# Minibinder substitutions against a MarR family regulator

The target was a MarR family winged helix-turn-helix transcriptional regulator from Rhodobacterales.

Target sequence: MKNDAQKTSLEFAPPHLDSAELNVFLGYHLKRTFNAIHANLMNTLREFDLRMVTYSALVVIRGHRGLRQAELAEALGIDRGNAVAIVDELEQRALITRGRHPDDRRSYALSLTEEGERLCAAALQADRECEARILQGVGADRLAELFEDLRRIEVAALSELQSD

Starting binder sequence: MTKEEREKRIKELKRLRNKLDNEEFENWMSKVTHHMLFKIYVKKLGGKVSEEAKKSYEKTHKGYGKISIKLGKRILKVIKEIKELEAMQ

Predicted complex (target, then binder):
């Protein structure tokens, strides 16, 4: 039986248990760390009426002026129907516009509106400030080493999935 | 509706919003992971996958998309209700 107040992001281990045998595995720590960081970001995004996927969409569009909807779908790892729904939501909020793509009149080119730029910039800043508070105990050099190690681990883990 | 009932309902809806936000994100990450694993599978086979495997992948991928759309719509309805109740003070 679950306590919904404590477990909006469910873990498979029972709450309040700390297993010494699980504590030696990197994946256990990464999942718990990510869950905590993610919960903080979701709280931050609610102040902007954004969800992770709509926030991510705005960030991608901001970085790629004139992006096609199909390219947004690919960047986010979602199907085209889901991308249409997200674009419709953001357009209804007047955060993005879609116009005819200058090189292909059959596709839409996505851009942030002035309000979309303001909101996205404010959300990105709040995201950075939230993360900075969480990372206060980790020096900049140690953080850079951590990012590089995480990248190396990711590459190795993907390589293991490809090998027999 | 009393002020106390309104405040209790807002709290319930915020908890529901949080649950749905988490479900939407988890579903999205599952879709991304499912796609990544299929790409690895295709690479292991030298790019030669059966039509059955392609169709199975596409069906599952669309399934994640349908769930994501439903969750997004539910979340928007919950947000709207929260805002309406908060406006009543």
């Amino acid at each position: 039986m679950k306590n919904d107040a404590q477990k909006t992001s469910l873990e498979f281990a029972p709450p309040h248990l700390d297993s010494a045998e699980l504590n030696v595995f990197l994946g256990y720590h990464l999942k718990r760390t990510f869950n905590a960081i993610h919960a903080n970001l979701m709280n931050t995004l609610r102040e902007f009426d954004l969800r992770m996927v709509t926030y991510s969409a705005l960030v991608v569009i901001r970085g790629h002026r004139g992006l096609r909807q199909a390219e947004l779908a690919e960047a986010l790892g979602i199907d085209r129907g889901n991308a249409v729904a997200i674009v419709d939501e953001l357009e209804q909020r007047a955060l993005i516009t879609r116009g005819r793509h200058p090189d292909d009149r059959r596709s839409y080119a996505l851009s942030l509106t002035e309000e979309g730029e303001r909101l996205c910039a404010a959300a990105l800043q709040a995201d950075r400030e939230c993360e900075a508070r969480i990372l206060q105990g980790v020096g900049a050099d140690r953080l850079a080493e951590l990012f590089e190690d995480l990248r190396r681990i990711e590459v190795a883990a993907l390589s293991e999935l490809q090998s027999d | 509706m009393t002020k106390e009932e309104r405040e209790k309902r807002i709290k319930e809806l915020k908890r529901l919003r949080n649950k749905l936000d988490n479900e939407e994100f988890e579903n999205w990450m599952s879709k991304v992971t499912h796609h990544m694993l299929f790409k690895i599978y295709v690479k292991k086979l030298g790019g030669k996958v059966s039509e059955e495997a392609k169709k199975s992948y596409e069906k599952t991928h669309k399934g994640y998309g349908k769930i994501s759309i439903k969750l997004g719509k539910r979340i928007l309805k919950v947000i709207k209700e929260i805002k309406e109740l908060e406006a009543m003070q």

All structures and binding outcomes described here came from computational prediction, and none was measured.

## Helix 1 and the facing side of helix 2

Mutant 1 carried Asp21Arg + Phe25Ile in helix 1. Asp21 had lain against target Met42 and formed a salt bridge with Arg46, while Phe25 had contacted target Phe34, His38 and Met52. Predicted binding was greatly reduced, and the starting design remained the parent sequence. The mutant could not be placed reliably on the target. Repulsion between the new arginine and target Arg46 was a plausible cause, although the loss of the aromatic ring may have contributed.

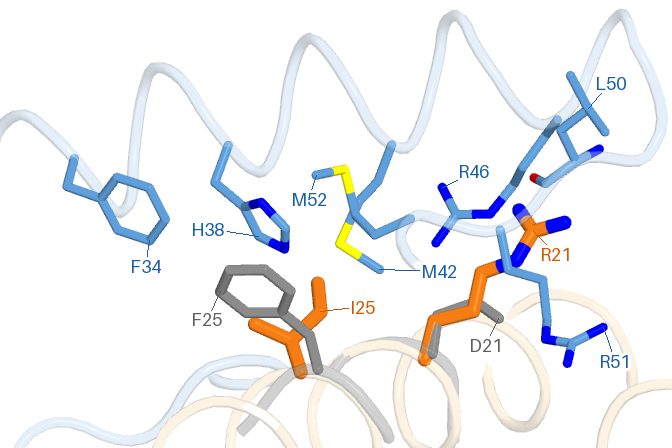
Asp21Arg + Phe25Ile laid onto the earlier pose near target Phe34, His38, Met42, Arg46 and Met52, with old side chains gray, new ones orange and target residues blue. Here and below, any dashes link polar atoms that lie close in one sampled model; the text goes by what most predictions agree on, which may be fewer bonds.

In mutant 2, Lys14Arg + Gly72Met replaced a helix 1 lysine with no consistent target contact and a helix 2 glycine that only grazed target Arg51. Predicted affinity was about the same, and neither substitution was kept. Arg14 also found no steady partner. Met72 reached target Ala85, but binder Lys31 lost its salt bridge to target Asp79, so a gain and a loss may have cancelled.

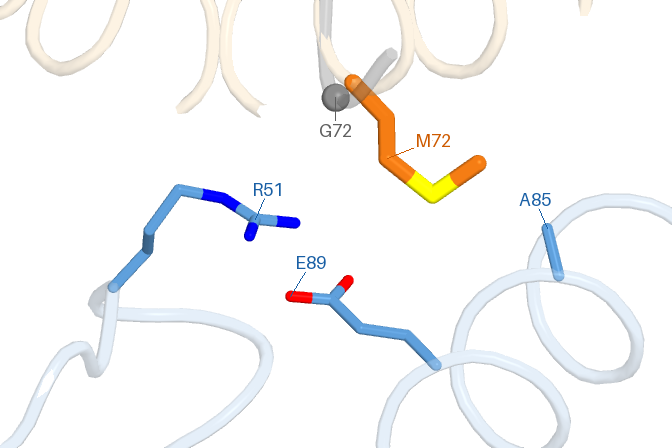
Gly72Met beside target Arg51, Ala85 and Glu89.

Mutant 3 combined Lys31Ser + Ile79Glu. Lys31, in helix 1, had rested on target Ile78 and paired with Asp79; Ile79, in helix 2, had scarcely reached target Asp49. This mutant ranked far better and became the parent sequence. Ser31 hydrogen-bonded to the backbone of target Gly77, whereas Glu79 made no steady contact. Nearby, binder His35 gained a hydrogen bond and Lys39 a salt bridge to target Glu74, and Trp28 reached target Ser56, although Asn18 and Lys44 lost some contact. The short serine may have let helix 1 settle against the target's Gly77 loop, but its effect was not separated from that of Glu79.

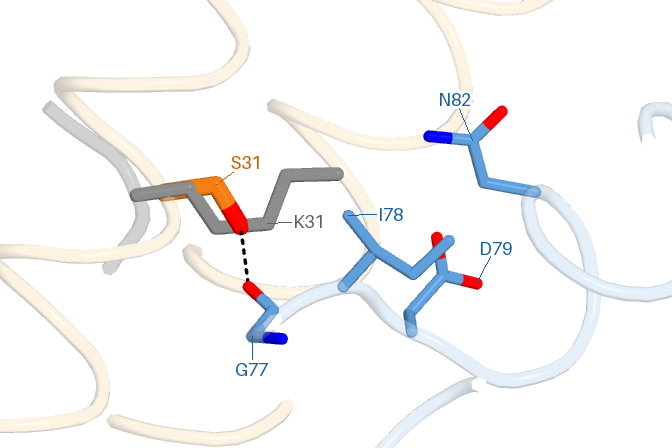
Lys31Ser beside target Gly77, Ile78, Asp79 and Asn82.

Mutant 4, Ser31Tyr + Leu76Asn, replaced that serine and a helix 2 leucine that had lain against target Glu89. Predicted affinity was much lower, and the pair was discarded. Tyr31 contacted target Ile78 and hydrogen-bonded to Asp79 and Asn82, and Asn76 bonded to target Arg51 and Glu89. However, binder His35 lost its hydrogen bond to target Glu74, and His61 lost those to the backbone of target Ile78 and Asp79. The bulky ring may have disturbed the fit around the loop, and the leucine's nonpolar surface may also have been missed.

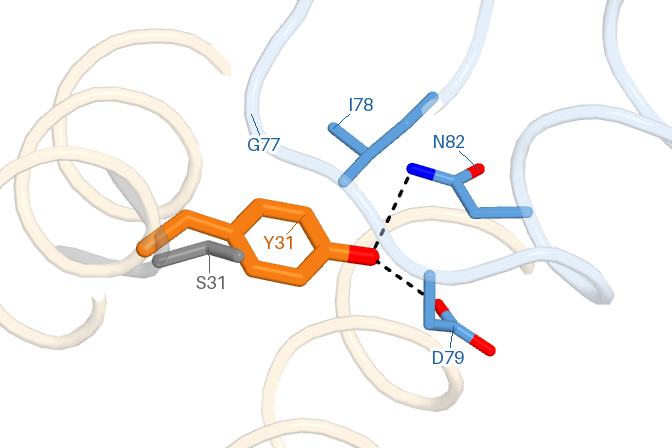
Ser31Tyr beside target Gly77, Ile78, Asp79 and Asn82.

Val32Ser + Ser68Gly, in mutant 5, altered two marginal contacts: Val32 with target Leu76 and Gly77, and Ser68 with target Asn82. Predicted binding improved, and both substitutions entered the parent sequence. Ser32 formed a backbone-to-backbone hydrogen bond with target Gly77, while Gly68 remained at the edge of Asn82. Binder Trp28 gained contact with target Ile78, and Ile69 with target Gly81. Smaller residues probably allowed a closer approach, though neither substitution was tested alone.

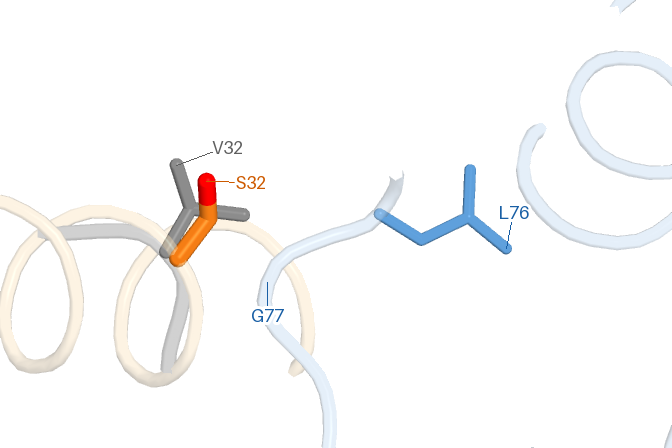
Val32Ser beside target Leu76 and Gly77.

## Hydrophobic and charged contacts along both helices

Mutant 6 carried Ile40Glu + Leu76Ser. Ile40 had sat against Leu161 and Gln162 near the target's C terminus, and binder Leu76 against target Glu89. It ranked worse and was not retained. Glu40 only brushed target Gln162, and Ser76 only brushed Glu89. Binder Met36 and Leu37 picked up target Leu158 and Leu161, respectively, but this apparently did not make up for replacing two nonpolar side chains with polar ones.

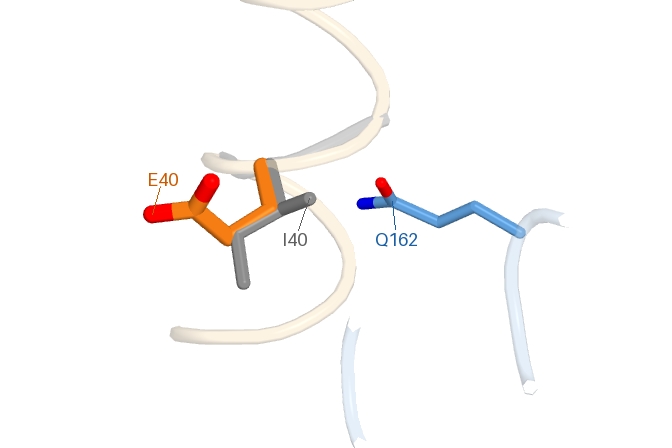
Ile40Glu near target Gln162, with the old binder laid onto the new pose.

Mutant 7 introduced Phe25Gln + Ile75Trp, replacing the ring that contacted target Phe34, His38 and Met52 and a helix 2 isoleucine lying against target Arg51. Predicted binding was essentially unchanged, so the parent sequence stood. Gln25 still contacted target Phe34 and His38 but not Met52, and Trp75 stayed against Arg51. An aromatic residue at position 25 was thus dispensable in this pairing, although the larger tryptophan could have masked a cost.

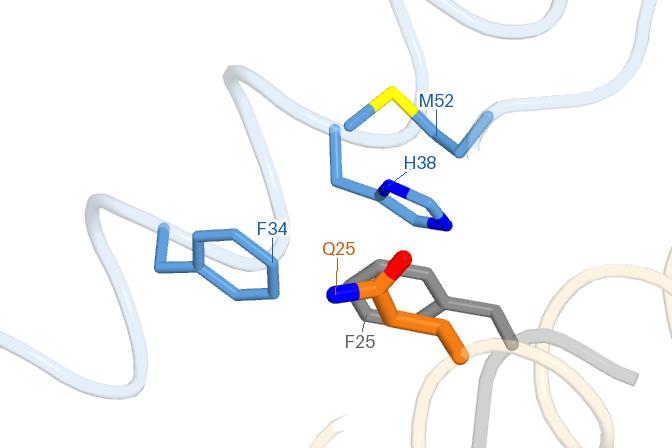
Phe25Gln beside target Phe34, His38 and Met52.

In mutant 8, Glu24Asn + Ile69Leu changed a helix 1 glutamate salt-bridged to target Arg51 and a helix 2 isoleucine seated on target Gly81 and Asn82. The mutant ranked far worse and was dropped. The shorter, neutral Asn24 made only glancing contact with target Arg51 and Val53. Leu69 kept target Asn82 but lost Gly81, and binder Trp28 no longer contacted target Leu76. Loss of the charge pair and altered branching at position 69 could both have contributed.

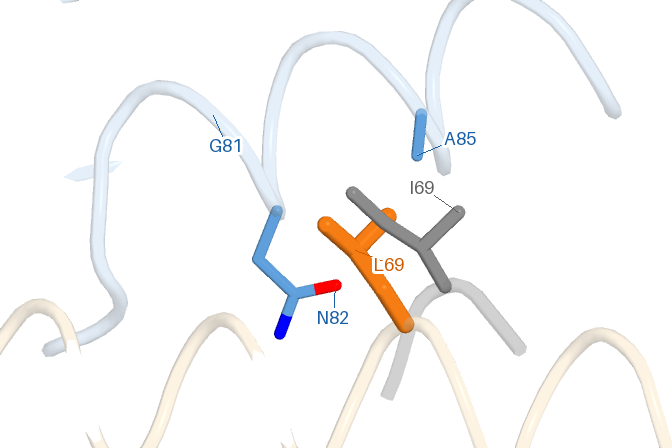
Ile69Leu beside target Gly81, Asn82 and Ala85.

Mutant 9 paired His35Arg + Ile69Ser. His35 had hydrogen-bonded to target Glu74 and lain against both Glu74 and Gly77, while Ile69 had covered target Gly81 and Asn82. Predicted affinity was lower, and the parent sequence was kept. Arg35 formed a salt bridge with target Glu74 and still touched Gly77, and Ser69 hydrogen-bonded to target Asn82. These polar interactions may have been worth less than the close fit of the residues they replaced.

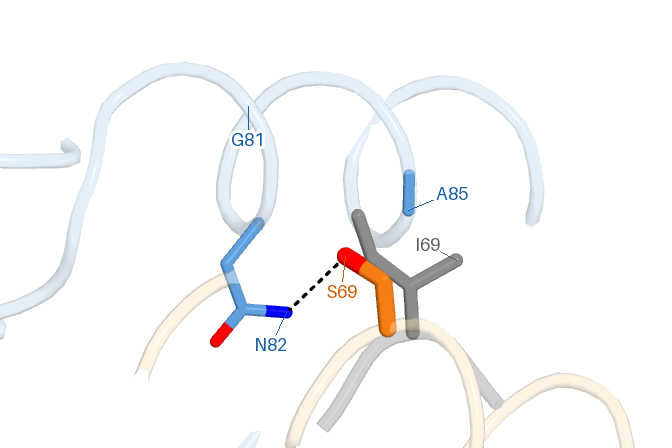
Ile69Ser beside target Gly81, Asn82 and Ala85.

## The Gly77 loop and the edges of the interface

Mutant 10, Ser31Ala + Ser32His, replaced both serines that had hydrogen-bonded to the backbone of target Gly77. Predicted binding was reduced, and neither change was carried forward. Ala31, lacking a hydroxyl, lost its bond and made only slight contact with target Gly77. His32 preserved the backbone-to-backbone bond and lay against the same glycine. The missing bond at position 31 was a likely factor, but a cost from the larger histidine could not be excluded.

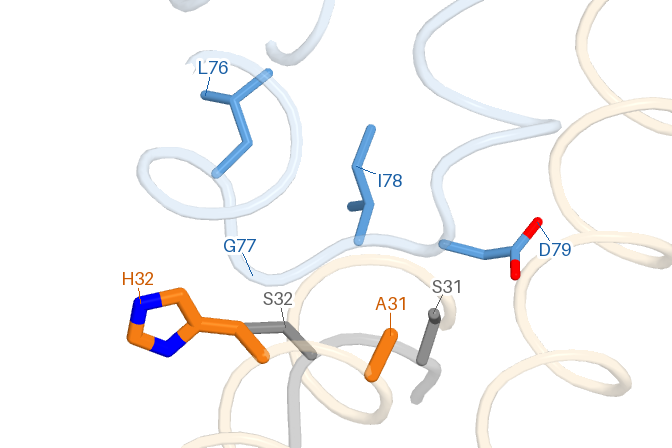
Ser31Ala + Ser32His beside target Leu76, Gly77, Ile78 and Asp79.

Asn22Ser + Gly46Asn made up mutant 11. Asn22, in helix 1, had only skimmed target Met42, and Gly46, in a binder loop, had no stable target contact. The mutant ranked about level with the parent sequence and was not adopted. Ser22 was just as marginal and Asn46 found no partner, consistent with both positions lying outside the main interface.

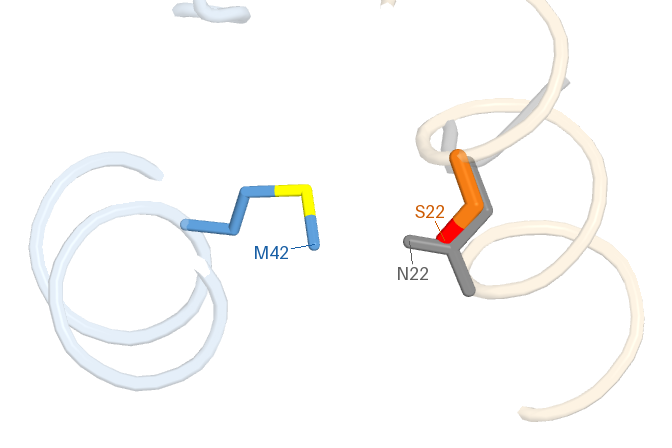
Asn22Ser beside target Met42.

Mutant 12 carried Ser31Gln + Gly68Ser, replacing the serine bonded to target Gly77 and restoring the original residue beside target Asn82. Predicted affinity was about unchanged, and the parent sequence stayed in place. Gln31 contacted target Ile78 and hydrogen-bonded to Asp79, while Ser68 hardly touched Asn82. The contacts gained in mutant 5 by binder Trp28, Ser32 and Ile69 disappeared. The flexible glutamine may have compensated through its own interactions, suggesting that position 31 could engage the loop in more than one way.

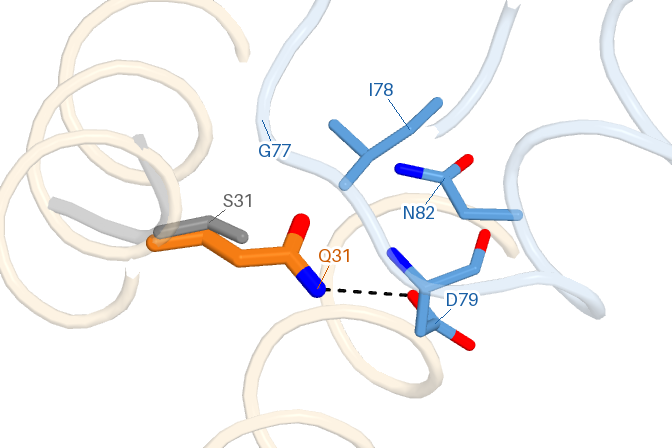
Ser31Gln beside target Gly77, Ile78, Asp79 and Asn82.

In mutant 13, Met36Arg + Ile69Leu replaced a helix 1 methionine at the fringe of target Leu158 and the isoleucine on target Gly81 and Asn82. It ranked worse and was set aside. Arg36 formed a salt bridge with target Glu154, and binder Leu37 gained contacts with the target's C-terminal helix, while Ile40 lost target Leu161. Leu69 shifted from target Gly81 and Asn82 to Ala85. Together with mutants 8 and 9, this suggested that isoleucine's shape suited the site, although position 69 was never changed alone.

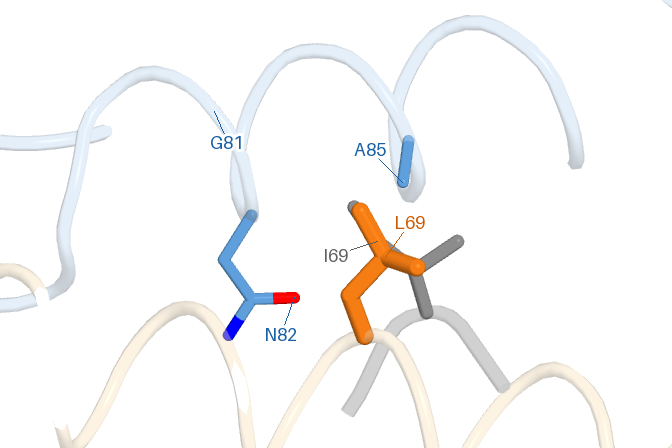
Ile69Leu beside target Gly81, Asn82 and Ala85.

Mutant 14 combined Lys44Asn + Leu76His. Lys44, in helix 1, had bonded to the backbone of target Leu161 and lain against Gln162, and binder Leu76 had contacted target Glu89. Predicted binding was reduced, so the parent sequence was retained. Asn44 preserved the lysine's contacts and added a hydrogen bond to the backbone of target Ser163, whereas His76 had no steady contact. The loss at position 76 was the more evident explanation, in line with mutants 4 and 6.

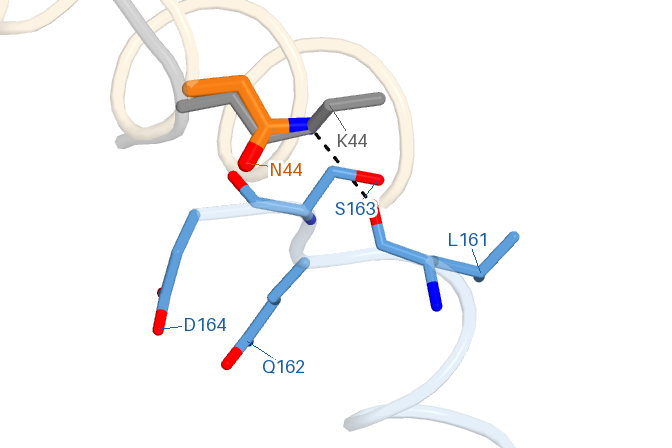
Lys44Asn beside target Leu161, Gln162, Ser163 and Asp164.

Mutant 15, Ser31His + Ser32Val, again replaced the two serines bonded to target Gly77. Predicted affinity was lower, and the substitutions were not kept. His31 lay against target Ile78 and Asp79 and bonded to the Asp79 backbone, while Val32 touched Gly77 without the backbone hydrogen bond. Binder Trp28 lost target Ile78, His35 lost Gly77, and His61 lost its bond to the Ile78 backbone. The added bulk probably kept the binder from fitting closely around the loop.

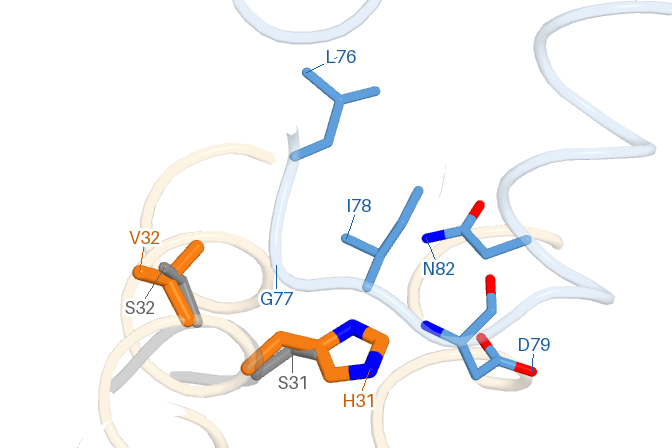
Ser31His + Ser32Val beside target Leu76, Gly77, Ile78, Asp79 and Asn82.

## The complex as a whole

The best design was mutant 5, carrying Lys31Ser + Val32Ser + Ser68Gly + Ile79Glu. It ranked far better than the starting design, and its interface was predicted with confidence.

Final binder sequence: MTKEEREKRIKELKRLRNKLDNEEFENWMSSSTHHMLFKIYVKKLGGKVSEEAKKSYEKTHKGYGKIGIKLGKRILKVEKEIKELEAMQ

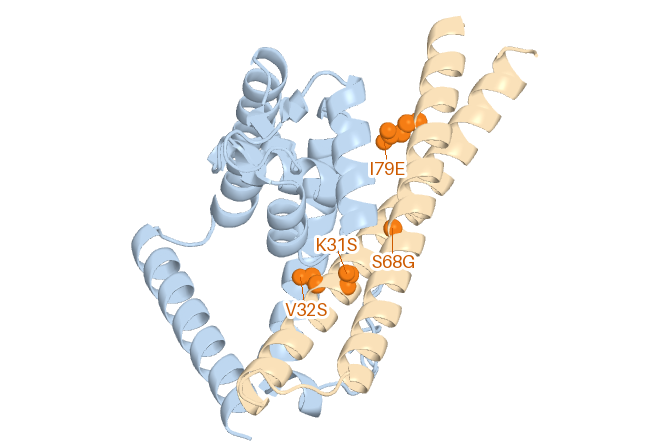
The final complex, with the target pale blue, the binder pale orange and side chains that differ from the start shown as orange spheres.

The predictions favored a close fit around the target's Gly77 loop, with small serines at binder positions 31 and 32 hydrogen-bonding to its backbone. Glutamine at 31 was tolerated alongside Ser68, but mutants with tyrosine, histidine or alanine there ranked worse. Around this site, Trp28 lay against target Met52, Val53, Ser56, Leu76 and Ile78, His35 and Lys39 engaged target Glu74, and His61 bonded to the loop backbone. Trp28, Lys39 and His61 were never varied.

Because all substitutions came in pairs, preferences at single positions remained inferences. The predictions favored acidic residues at binder positions 21 and 24, facing target Arg46 and Arg51, and nonpolar residues at 40, 69 and 76: isoleucine against target Leu161, isoleucine on Gly81 and Asn82, and leucine against Glu89. Positions 14, 22 and 46 tolerated change, as did 25 and 75 together. The changes to avoid, on these predictions, were reversing or removing the acidic charges, crowding the Gly77 loop with rings, and trading well-fitted nonpolar side chains for polar ones, even when these added hydrogen bonds.